User: Which surface of this bacterial acyl carrier protein does the nanobody cover?

Target: MSHQSESEEHALTDKETIVKELKKVLVEDLFVSIPEGEIKLEDSIASDLGVDSVGLIELVTILEEKYGIEISSDEAASENLRTLDRLSSLVLAKIAARGDEPVVSESRG

Starting nanobody: QVQLVESGGGLVQAEGSLRLSCLVSGDVPSLRLMGWYRQAPGKQREFVARIFGDDLTRYADSVRGRFTISKDNSKKTLYLQMGSLQPEDTAVYYCRLEYRGSYWGQGTQVTVSS

Predicted structure:
């Protein structure tokens, strides 16, 4: 029984890919005025990129629908939305926890 | 197998009104993020309006105050009420649903004559 060594690609869900997609969302959907190529991981979404509280709600909603994930109000209100780096890490974690969580949680409920 | 079908386009005189509809068919668990875009001949497709959830909306500056986006979840239908139409609103209007990717309709033509 061979499991082929074909890589099972979830490359579209790695952090680098999520960061690239987040930059597009910021520019194309939230209309951030900084060019996509100049947005940095350490930029503050609110203060450096100018996303106000309504824009943050829009951003979270877009990501939830884009990736089929749920970001709780506590998560959205925490340090997770401070920078692009932290937000992309949260999104990656939510995708991993939702998409391919197998039976691990069944063992304890 | 999710499909979006726009309707309600047509020819209208300047200062007139039209209401576009977009029916979502097929099984989709969420209609939380839907919007309207438009493309005039020779131009890039541009954002018109978006609704997040039930009532958070965003509009392009060029249509703010003249267009109203709304949604009826029970009918799985997105609407765009367009008022005070001008010739520069002439375009093909597209409905978009974002749910694990983007679904687009085929578009409905709106032509505003002066």
């Amino acid at each position: 029984m061979s499991h082929q060594s074909e890589s099972e690609e979830h490359a579209l869900t790695d952090k680098e890919t999520i960061v690239k997609e987040l930059k597009k969302v910021l520019v194309e959907d939230l209309f951030v005025s900084i060019p996509e190529g100049e947005i940095k991981l350490e930029d503050s979404i609110a203060s450096d990129l100018g996303v106000d509280s309504v824009g943050l709600i829009e951003l979270v909603t877009i990501l939830e629908e884009k990736y089929g994930i749920e970001i709780s109000s506590d998560e959205a209100a925490s340090e997770n939305l401070r920078t692009l780096d932290r937000l992309s890490s949260l999104v990656l974690a939510k995708i991993a926890a939702r998409g391919d969580e197998p039976v691990v949680s069944e063992s304890r409920g | 197998q999710v499909q979006l079908v726009e309707s309600g386009g047509g020819l209208v005189q300047a200062e007139g009104s039209l209401r576009l509809s977009c029916l979502v068919s097929g099984d989709v668990p969420s209609l939380r993020l839907m919007g309207w875009y438009r493309q005039a001949p020779g131009k890039q497709r541009e954002f018109v309006a978006r609704i997040f959830g039930d009532d958070l909306t965003r509009y392009a500056d060029s249509v703010r105050g003249r267009f109203t986006i709304s949604k009826d979840n029970s009918k799985k239908t997105l609407y765009l009420q367009m008022g005070s139409l001008q010739p520069e609103d002439t375009a093909v209007y597209y409905c978009r649903l974002e749910y694990r990717g983007s679904y687009w309709g085929q578009g409905t033509q709106v032509t505003v004559s002066s």

Model: It covers a mostly helical, acidic patch. The target's D29, E58, E64 and E65 supply negative charge, while V54, I57, T61, I62 and the loop residue F31 offer surface to pack against. All structures and binding outcomes here come from computer models of the complex, not from measurements. Numbering runs sequentially along each chain, with no antibody scheme.

User: What does E98W+Y99K do in the first trial?

Model: Computed binding goes up sharply, so this becomes the parent, the design that further substitutions build on. In the binder's CDR3, E98 lies against the target's E65 and K66, whereas W98 only grazes D29 and E65. Binder Y99 hardly reaches target E65, but K99 forms a salt bridge with it. Nearby contacts rearrange, with binder S30 losing its hydrogen bond to E65. Removing an acid and adding a base plausibly suits this acidic surface, though neither substitution is tested alone.

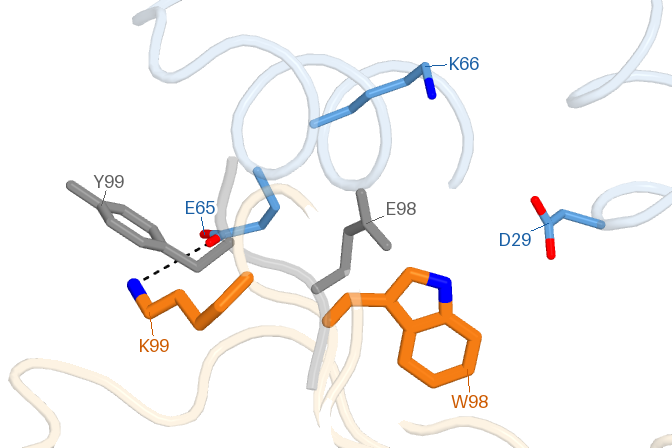
E98W+Y99K beside target D29, E65 and K66, with old side chains gray, new ones orange and target residues blue. Dashes in these pictures mark polar contacts in a single prediction; some don't hold up in repeat predictions, and the text doesn't count them.

User: What about S30H in CDR1?

Model: Computed binding goes down. The binder's serine brushes target E65, while histidine makes no lasting contact. Binder L33 also loses its packing on E65, and R50 its packing and salt bridge with target D29, so the larger ring may disturb how the loops sit.

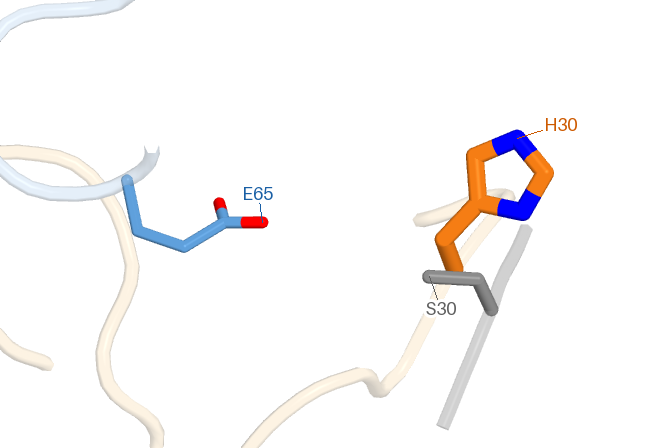
S30H shown with target E65.

User: How does L56Y in CDR2 fare?

Model: It takes computed binding down a long way. Binder L56 rests on target I57, and tyrosine rests on V54 instead. Both partners are hydrophobic, so the exchange alone does not explain so large a drop.

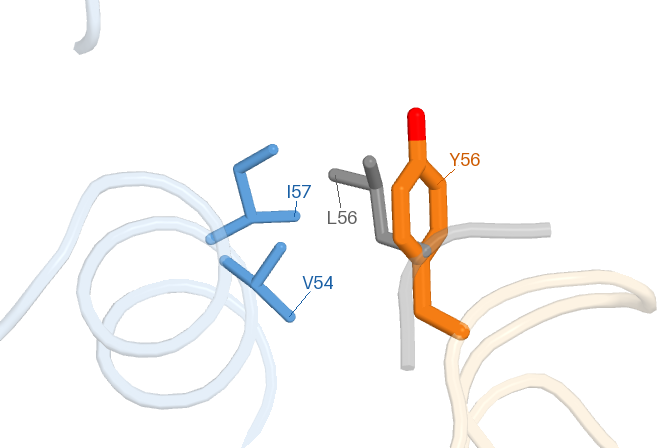
L56Y with target V54 and I57.

User: And L33R, in CDR1?

Model: Computed binding falls steeply. The parent's L33 packs against target T61, I62 and E65, but with arginine the model finds no reliable pose. I infer that this spot favors a compact hydrophobic side chain despite the acids around it.

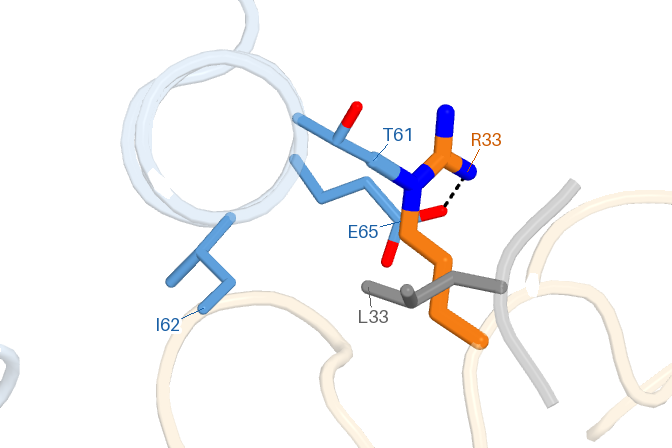
L33R among target T61, I62 and E65.

User: What happens with R32Y+R100G?

Model: There is a large drop in computed binding. In the parent, CDR1's R32 forms salt bridges with target E64 and E65, and CDR3's R100 makes a backbone-to-backbone hydrogen bond with E65 while lying near the target's like-charged R98. The variant's placement is uncertain. Tyrosine cannot keep the salt bridges and glycine may loosen the loop, but their effects cannot be separated.

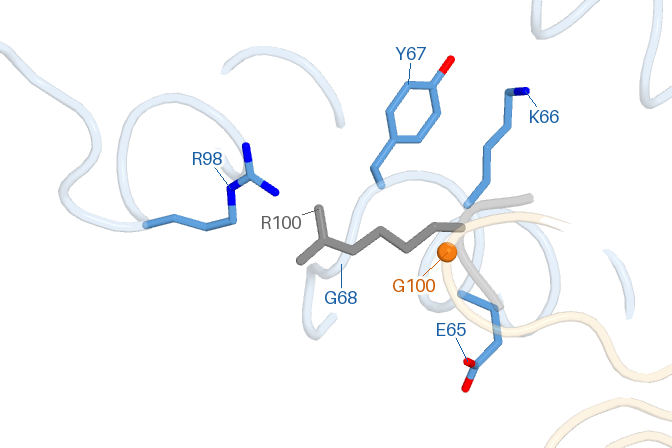
R100G laid onto the parent's pose, with target E65, K66, Y67, G68 and R98.

User: How about L33Y+R50L?

Model: Computed binding goes far down, and no dependable pose emerges. The parent's R50, in CDR2, packs on target D29, hydrogen bonds to its backbone and forms salt bridges with D29 and E58. Leucine cannot supply those polar contacts, and tyrosine may crowd binder L33's place against target T61, I62 and E65. Either could be responsible.

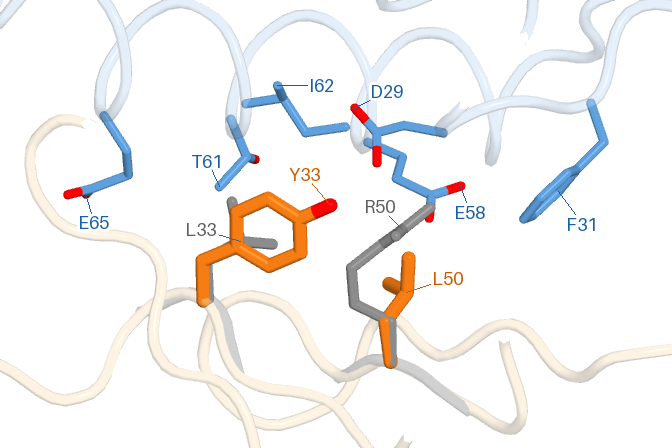
L33Y+R50L overlaid on the parent's pose, near target D29, F31, E58, T61, I62 and E65.

User: What does R50N+F52L give?

Model: A steep decline in computed binding. Asparagine is neutral and shorter than binder R50, so it cannot form the salt bridges to target D29 and E58. Leucine replaces the CDR2 ring that packs on target V54, I57 and E58. With the pose unresolved and both changed together, neither can be judged alone.

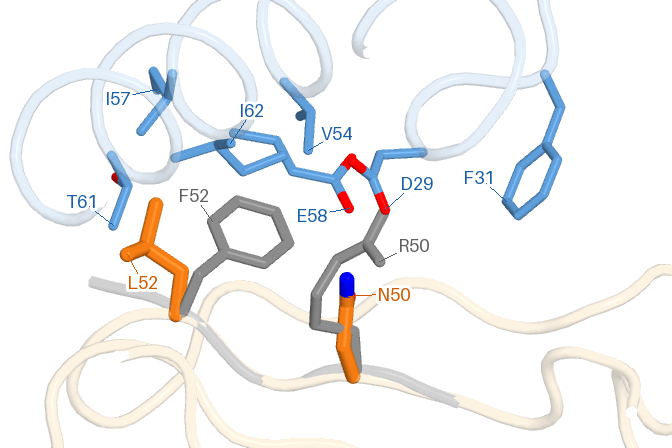
R50N+F52L placed on the parent's pose, with target D29, F31, V54, I57, E58, T61 and I62.

User: What about G53A in CDR2?

Model: Computed binding goes down heavily. Binder G53 only skims target T61, yet alanine leaves the model unsure of the pose. That faint contact does not explain it. Glycine allows backbone angles that other residues resist, so the loop's shape may depend on it.

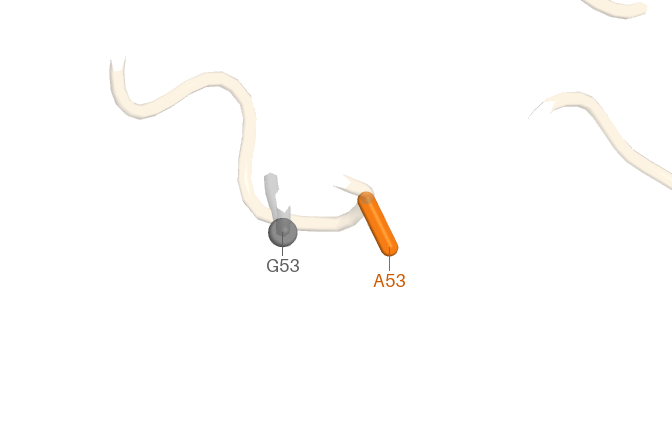
G53A laid onto the parent's pose, with no target residue close enough to draw.

User: And L56G?

Model: Down goes computed binding, by a wide margin. Glycine removes the side chain that the binder sets against target I57, and no trustworthy pose remains. Lost hydrophobic contact and a floppier loop are both plausible causes.

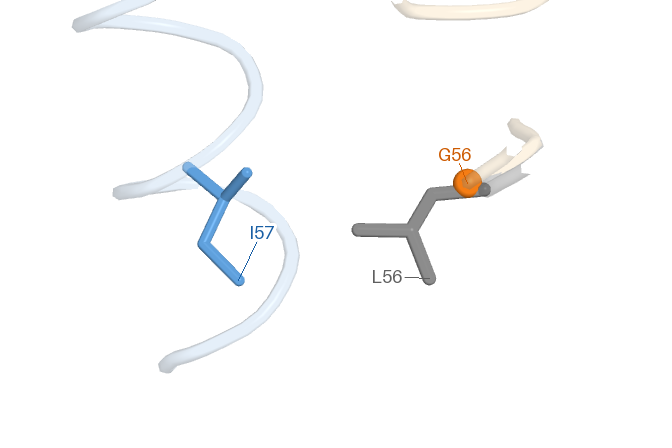
L56G on the parent's pose, beside target I57.

User: How does R32L+K99I turn out?

Model: Computed binding drops sharply. Binder R32 pairs with target E64 and E65, and K99 with E65, and neither hydrophobic replacement can form a salt bridge. The variant has no convincing placement, which suggests this acidic end of the helix needs positive partners, without showing which matters more.

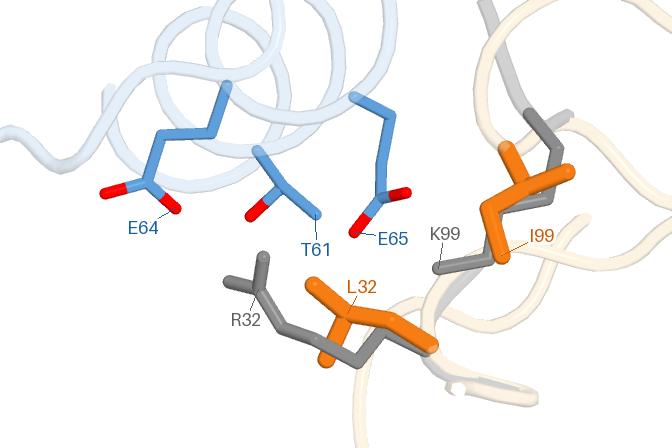
R32L+K99I overlaid on the parent's pose, with target T61, E64 and E65.

User: What does F52E do?

Model: It sends computed binding far down, with no settled pose. Binder F52 covers target V54, I57 and E58. Glutamate would bring a negative charge up to hydrophobic side chains and another acid, probably costing packing and adding repulsion.

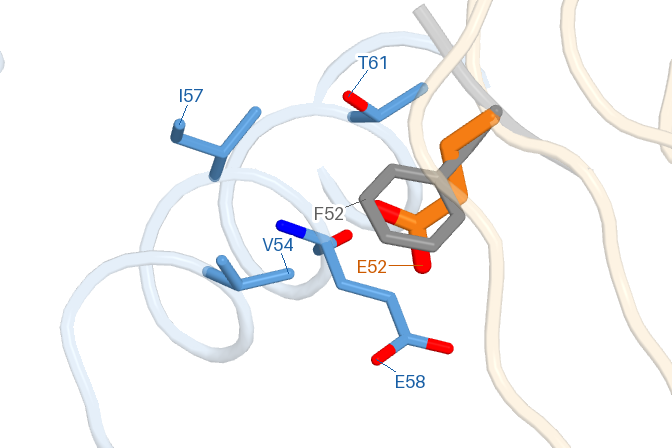
F52E laid onto the parent's pose, near target V54, I57, E58 and T61.

User: And L56R?

Model: The fall in computed binding is large. Arginine replaces the binder leucine lying on target I57, and the model cannot place the variant with confidence. The target's overall acidity apparently does not make a charge welcome at this hydrophobic spot.

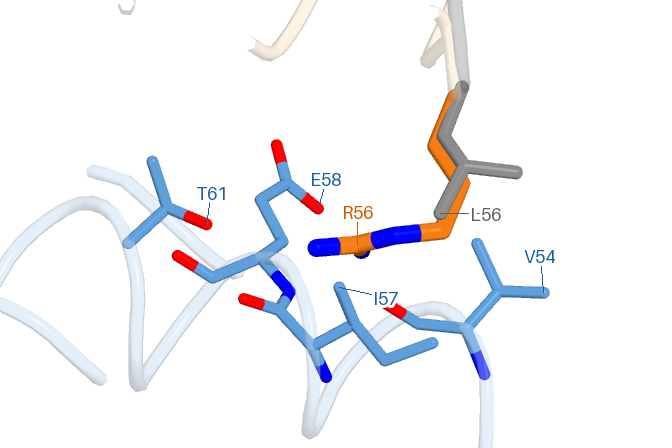
L56R on the parent's pose, with target V54, I57, E58 and T61.

User: What comes of L56M+R58K?

Model: Computed binding goes down greatly. In the parent's CDR2, L56 touches target I57, while R58 packs on F31 and E58 and forms a salt bridge with E58. The substitutions preserve hydrophobicity and charge, yet the pose becomes doubtful. Shape may matter, such as leucine's branching or arginine's flat tip, but the pair does not tell us which.

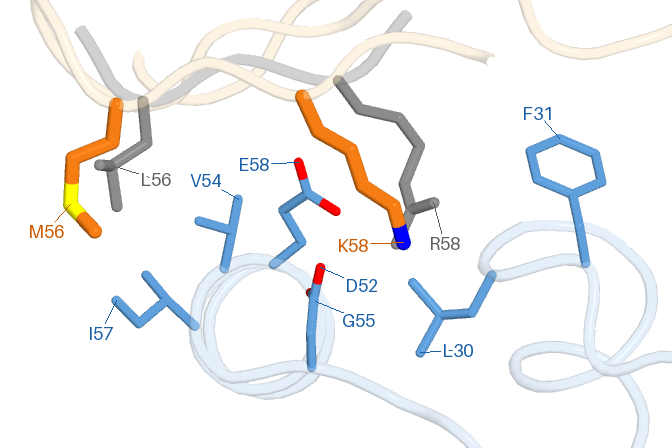
L56M+R58K with target L30, F31, D52, V54, G55, I57 and E58.

User: How about G53A+R58T?

Model: Computed binding ends up far lower, without a reliable pose. Threonine lacks the reach and charge that binder R58 brings to target F31 and E58. However, G53A causes a large drop by itself, so this trial says little about position 58.

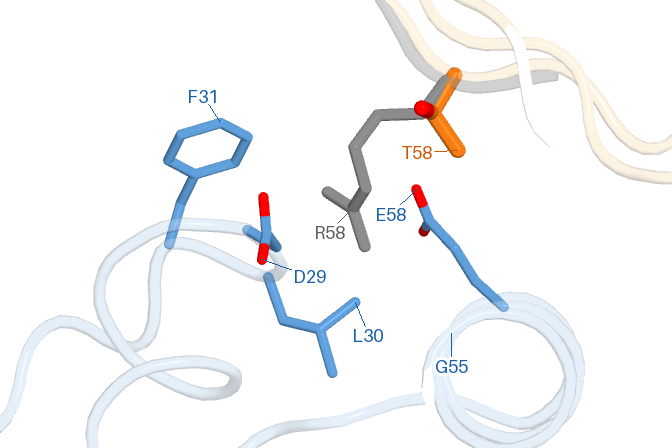
R58T laid onto the parent's pose, with target D29, L30, F31, G55 and E58.

User: And R50N+F52I?

Model: This pair pulls computed binding down steeply and leaves the pose uncertain. Binder R50's salt bridges to target D29 and E58 are no longer possible, and isoleucine replaces the ring on V54, I57 and E58. Every pair that removes R50 fares badly, which points to the arginine without isolating it.

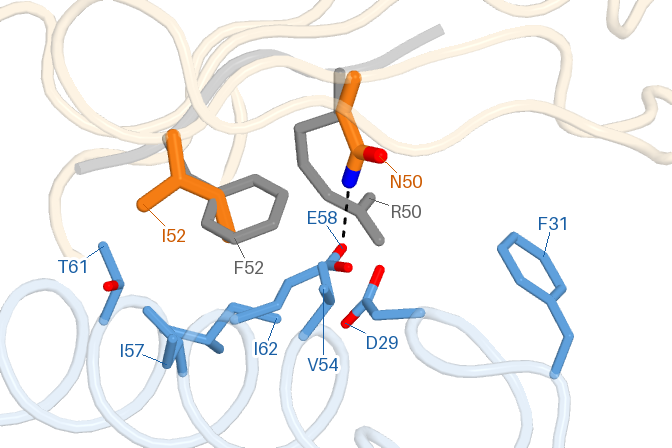
R50N+F52I with target D29, F31, V54, I57, E58, T61 and I62.

User: What happens with L56Y+R96H?

Model: Computed binding holds about level, and the parent stays. Binder Y56 packs on target V54 as well as I57. In CDR3, R96 only brushes target D29, and histidine has no stable contact. Binder W98 gains packing on target I62 and K66, while R50 loses its packing on D29. Since L56Y alone is strongly unfavorable, R96H appears to compensate, perhaps by letting the loops resettle.

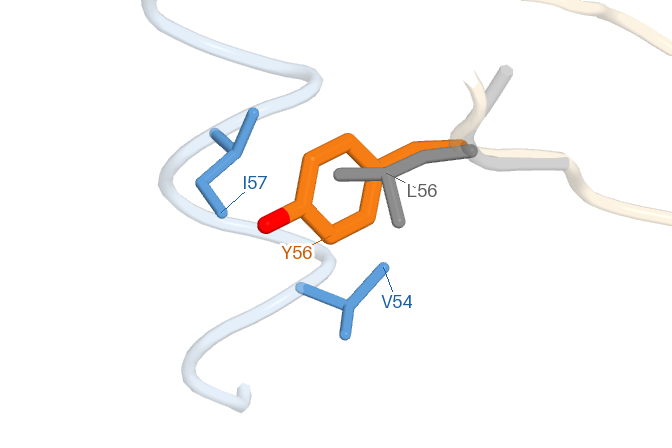
L56Y with target V54 and I57, the old binder laid onto the new pose.

User: What does D55V+R100Y do?

Model: Computed binding goes up, making this the new parent. Binder position 55, in CDR2, has no steady target contact as either residue. Y100 keeps the backbone hydrogen bond to target E65 and removes the positive charge near target R98. The pose shifts: binder S30 regains its hydrogen bond to E65, R32 packs on T61 and W98 on I62, while L33 leaves E65 and R50 loses its packing and salt bridge with D29. Less repulsion could explain the gain, from either substitution or both.

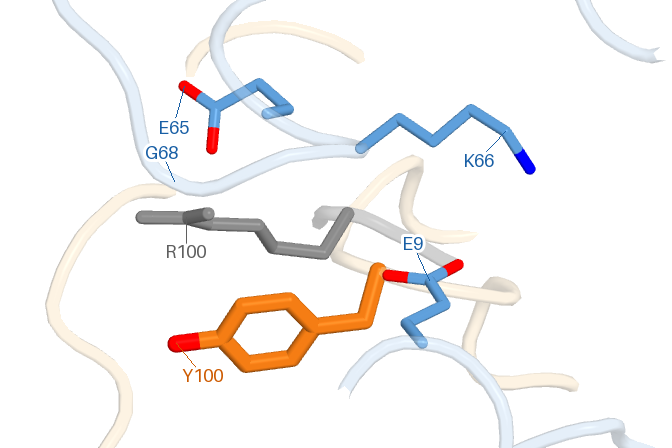
R100Y with target E9, E65, K66 and G68, the old binder laid onto the new pose.

User: What about F52L on this parent?

Model: Computed binding rises, and the substitution is carried forward. In the shifted pose, binder F52 packs on target I57 and T61, whereas leucine packs on E58 and T61. A smaller hydrophobic side chain may fit the helix better here. The earlier drop with R50N+F52L involves another parent and the loss of R50, so it does not rule leucine out.

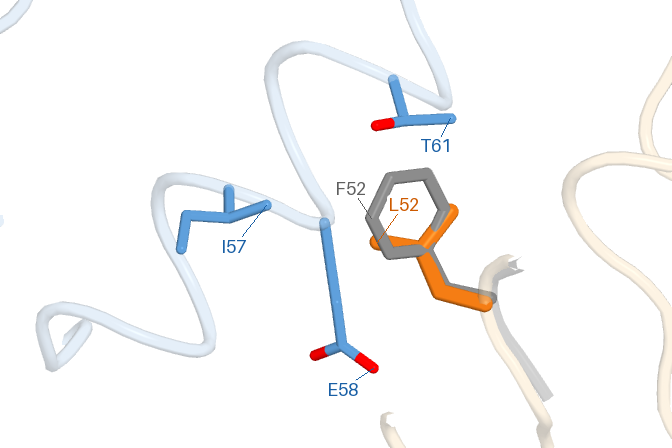
F52L beside target I57, E58 and T61.

User: And L52Y+L56F?

Model: Computed binding goes down. Binder Y52 packs on target I57 and T61, giving up leucine's contact with E58, while F56 rests on V54 just as L56 does. The added aromatic bulk may fit less well, though the cost cannot be assigned to either position.

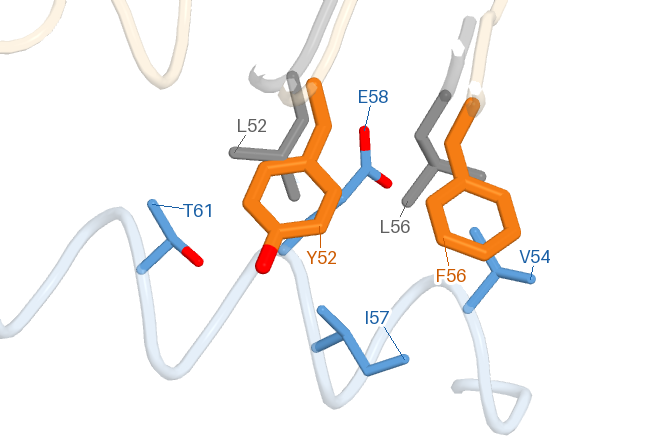
L52Y+L56F with target V54, I57, E58 and T61.

User: Which design comes out best overall?

Model: The one carrying F52L+D55V+E98W+Y99K+R100Y. Its computed binding is far above the starting design's, and its interface is modelled with confidence, though real binding is unknown.

Final nanobody: QVQLVESGGGLVQAEGSLRLSCLVSGDVPSLRLMGWYRQAPGKQREFVARILGDVLTRYADSVRGRFTISKDNSKKTLYLQMGSLQPEDTAVYYCRLWKYGSYWGQGTQVTVSS

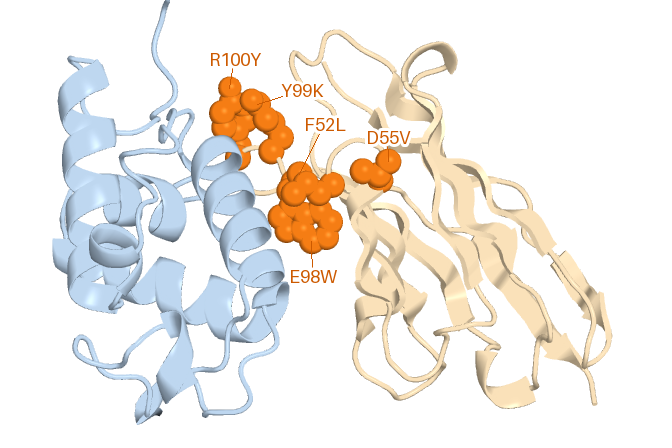
The final complex, with the target pale blue, the binder pale orange and side chains that differ from the start as orange spheres.

User: So what does this target want from a binder?

Model: The predictions favor positive side chains that meet specific acids. In the final model, binder R32 pairs with target E64 and E65, K99 with E65, and R50 and R58 with E58. R50 also hydrogen bonds to the backbone of target D29. Binder R96 forms a salt bridge with D29, though its replacement is tolerated in one pair. The evidence for these charges comes from combined substitutions.

Between the charges, the predictions favor leucines: binder L33 on target T61 and I62, L52 on E58 and T61, and L56 on V54. Binder W98 packs on target I62 and D29 and hydrogen bonds to D29, while framework F47 joins R58 against target F31. They also favor keeping the binder's glycine at 53 and its small serine at 30, which hydrogen bonds to target E65, as the backbone of Y100 does.

They weigh against arginine at binder positions 33 and 56, an acid at 52, removing the side chain at 56, and stripping the positive charges that face the target's acids. Aromatic rings at 52 and 56 generally do no better than leucine, and a positive charge at 100, near the target's R98, may be worth avoiding.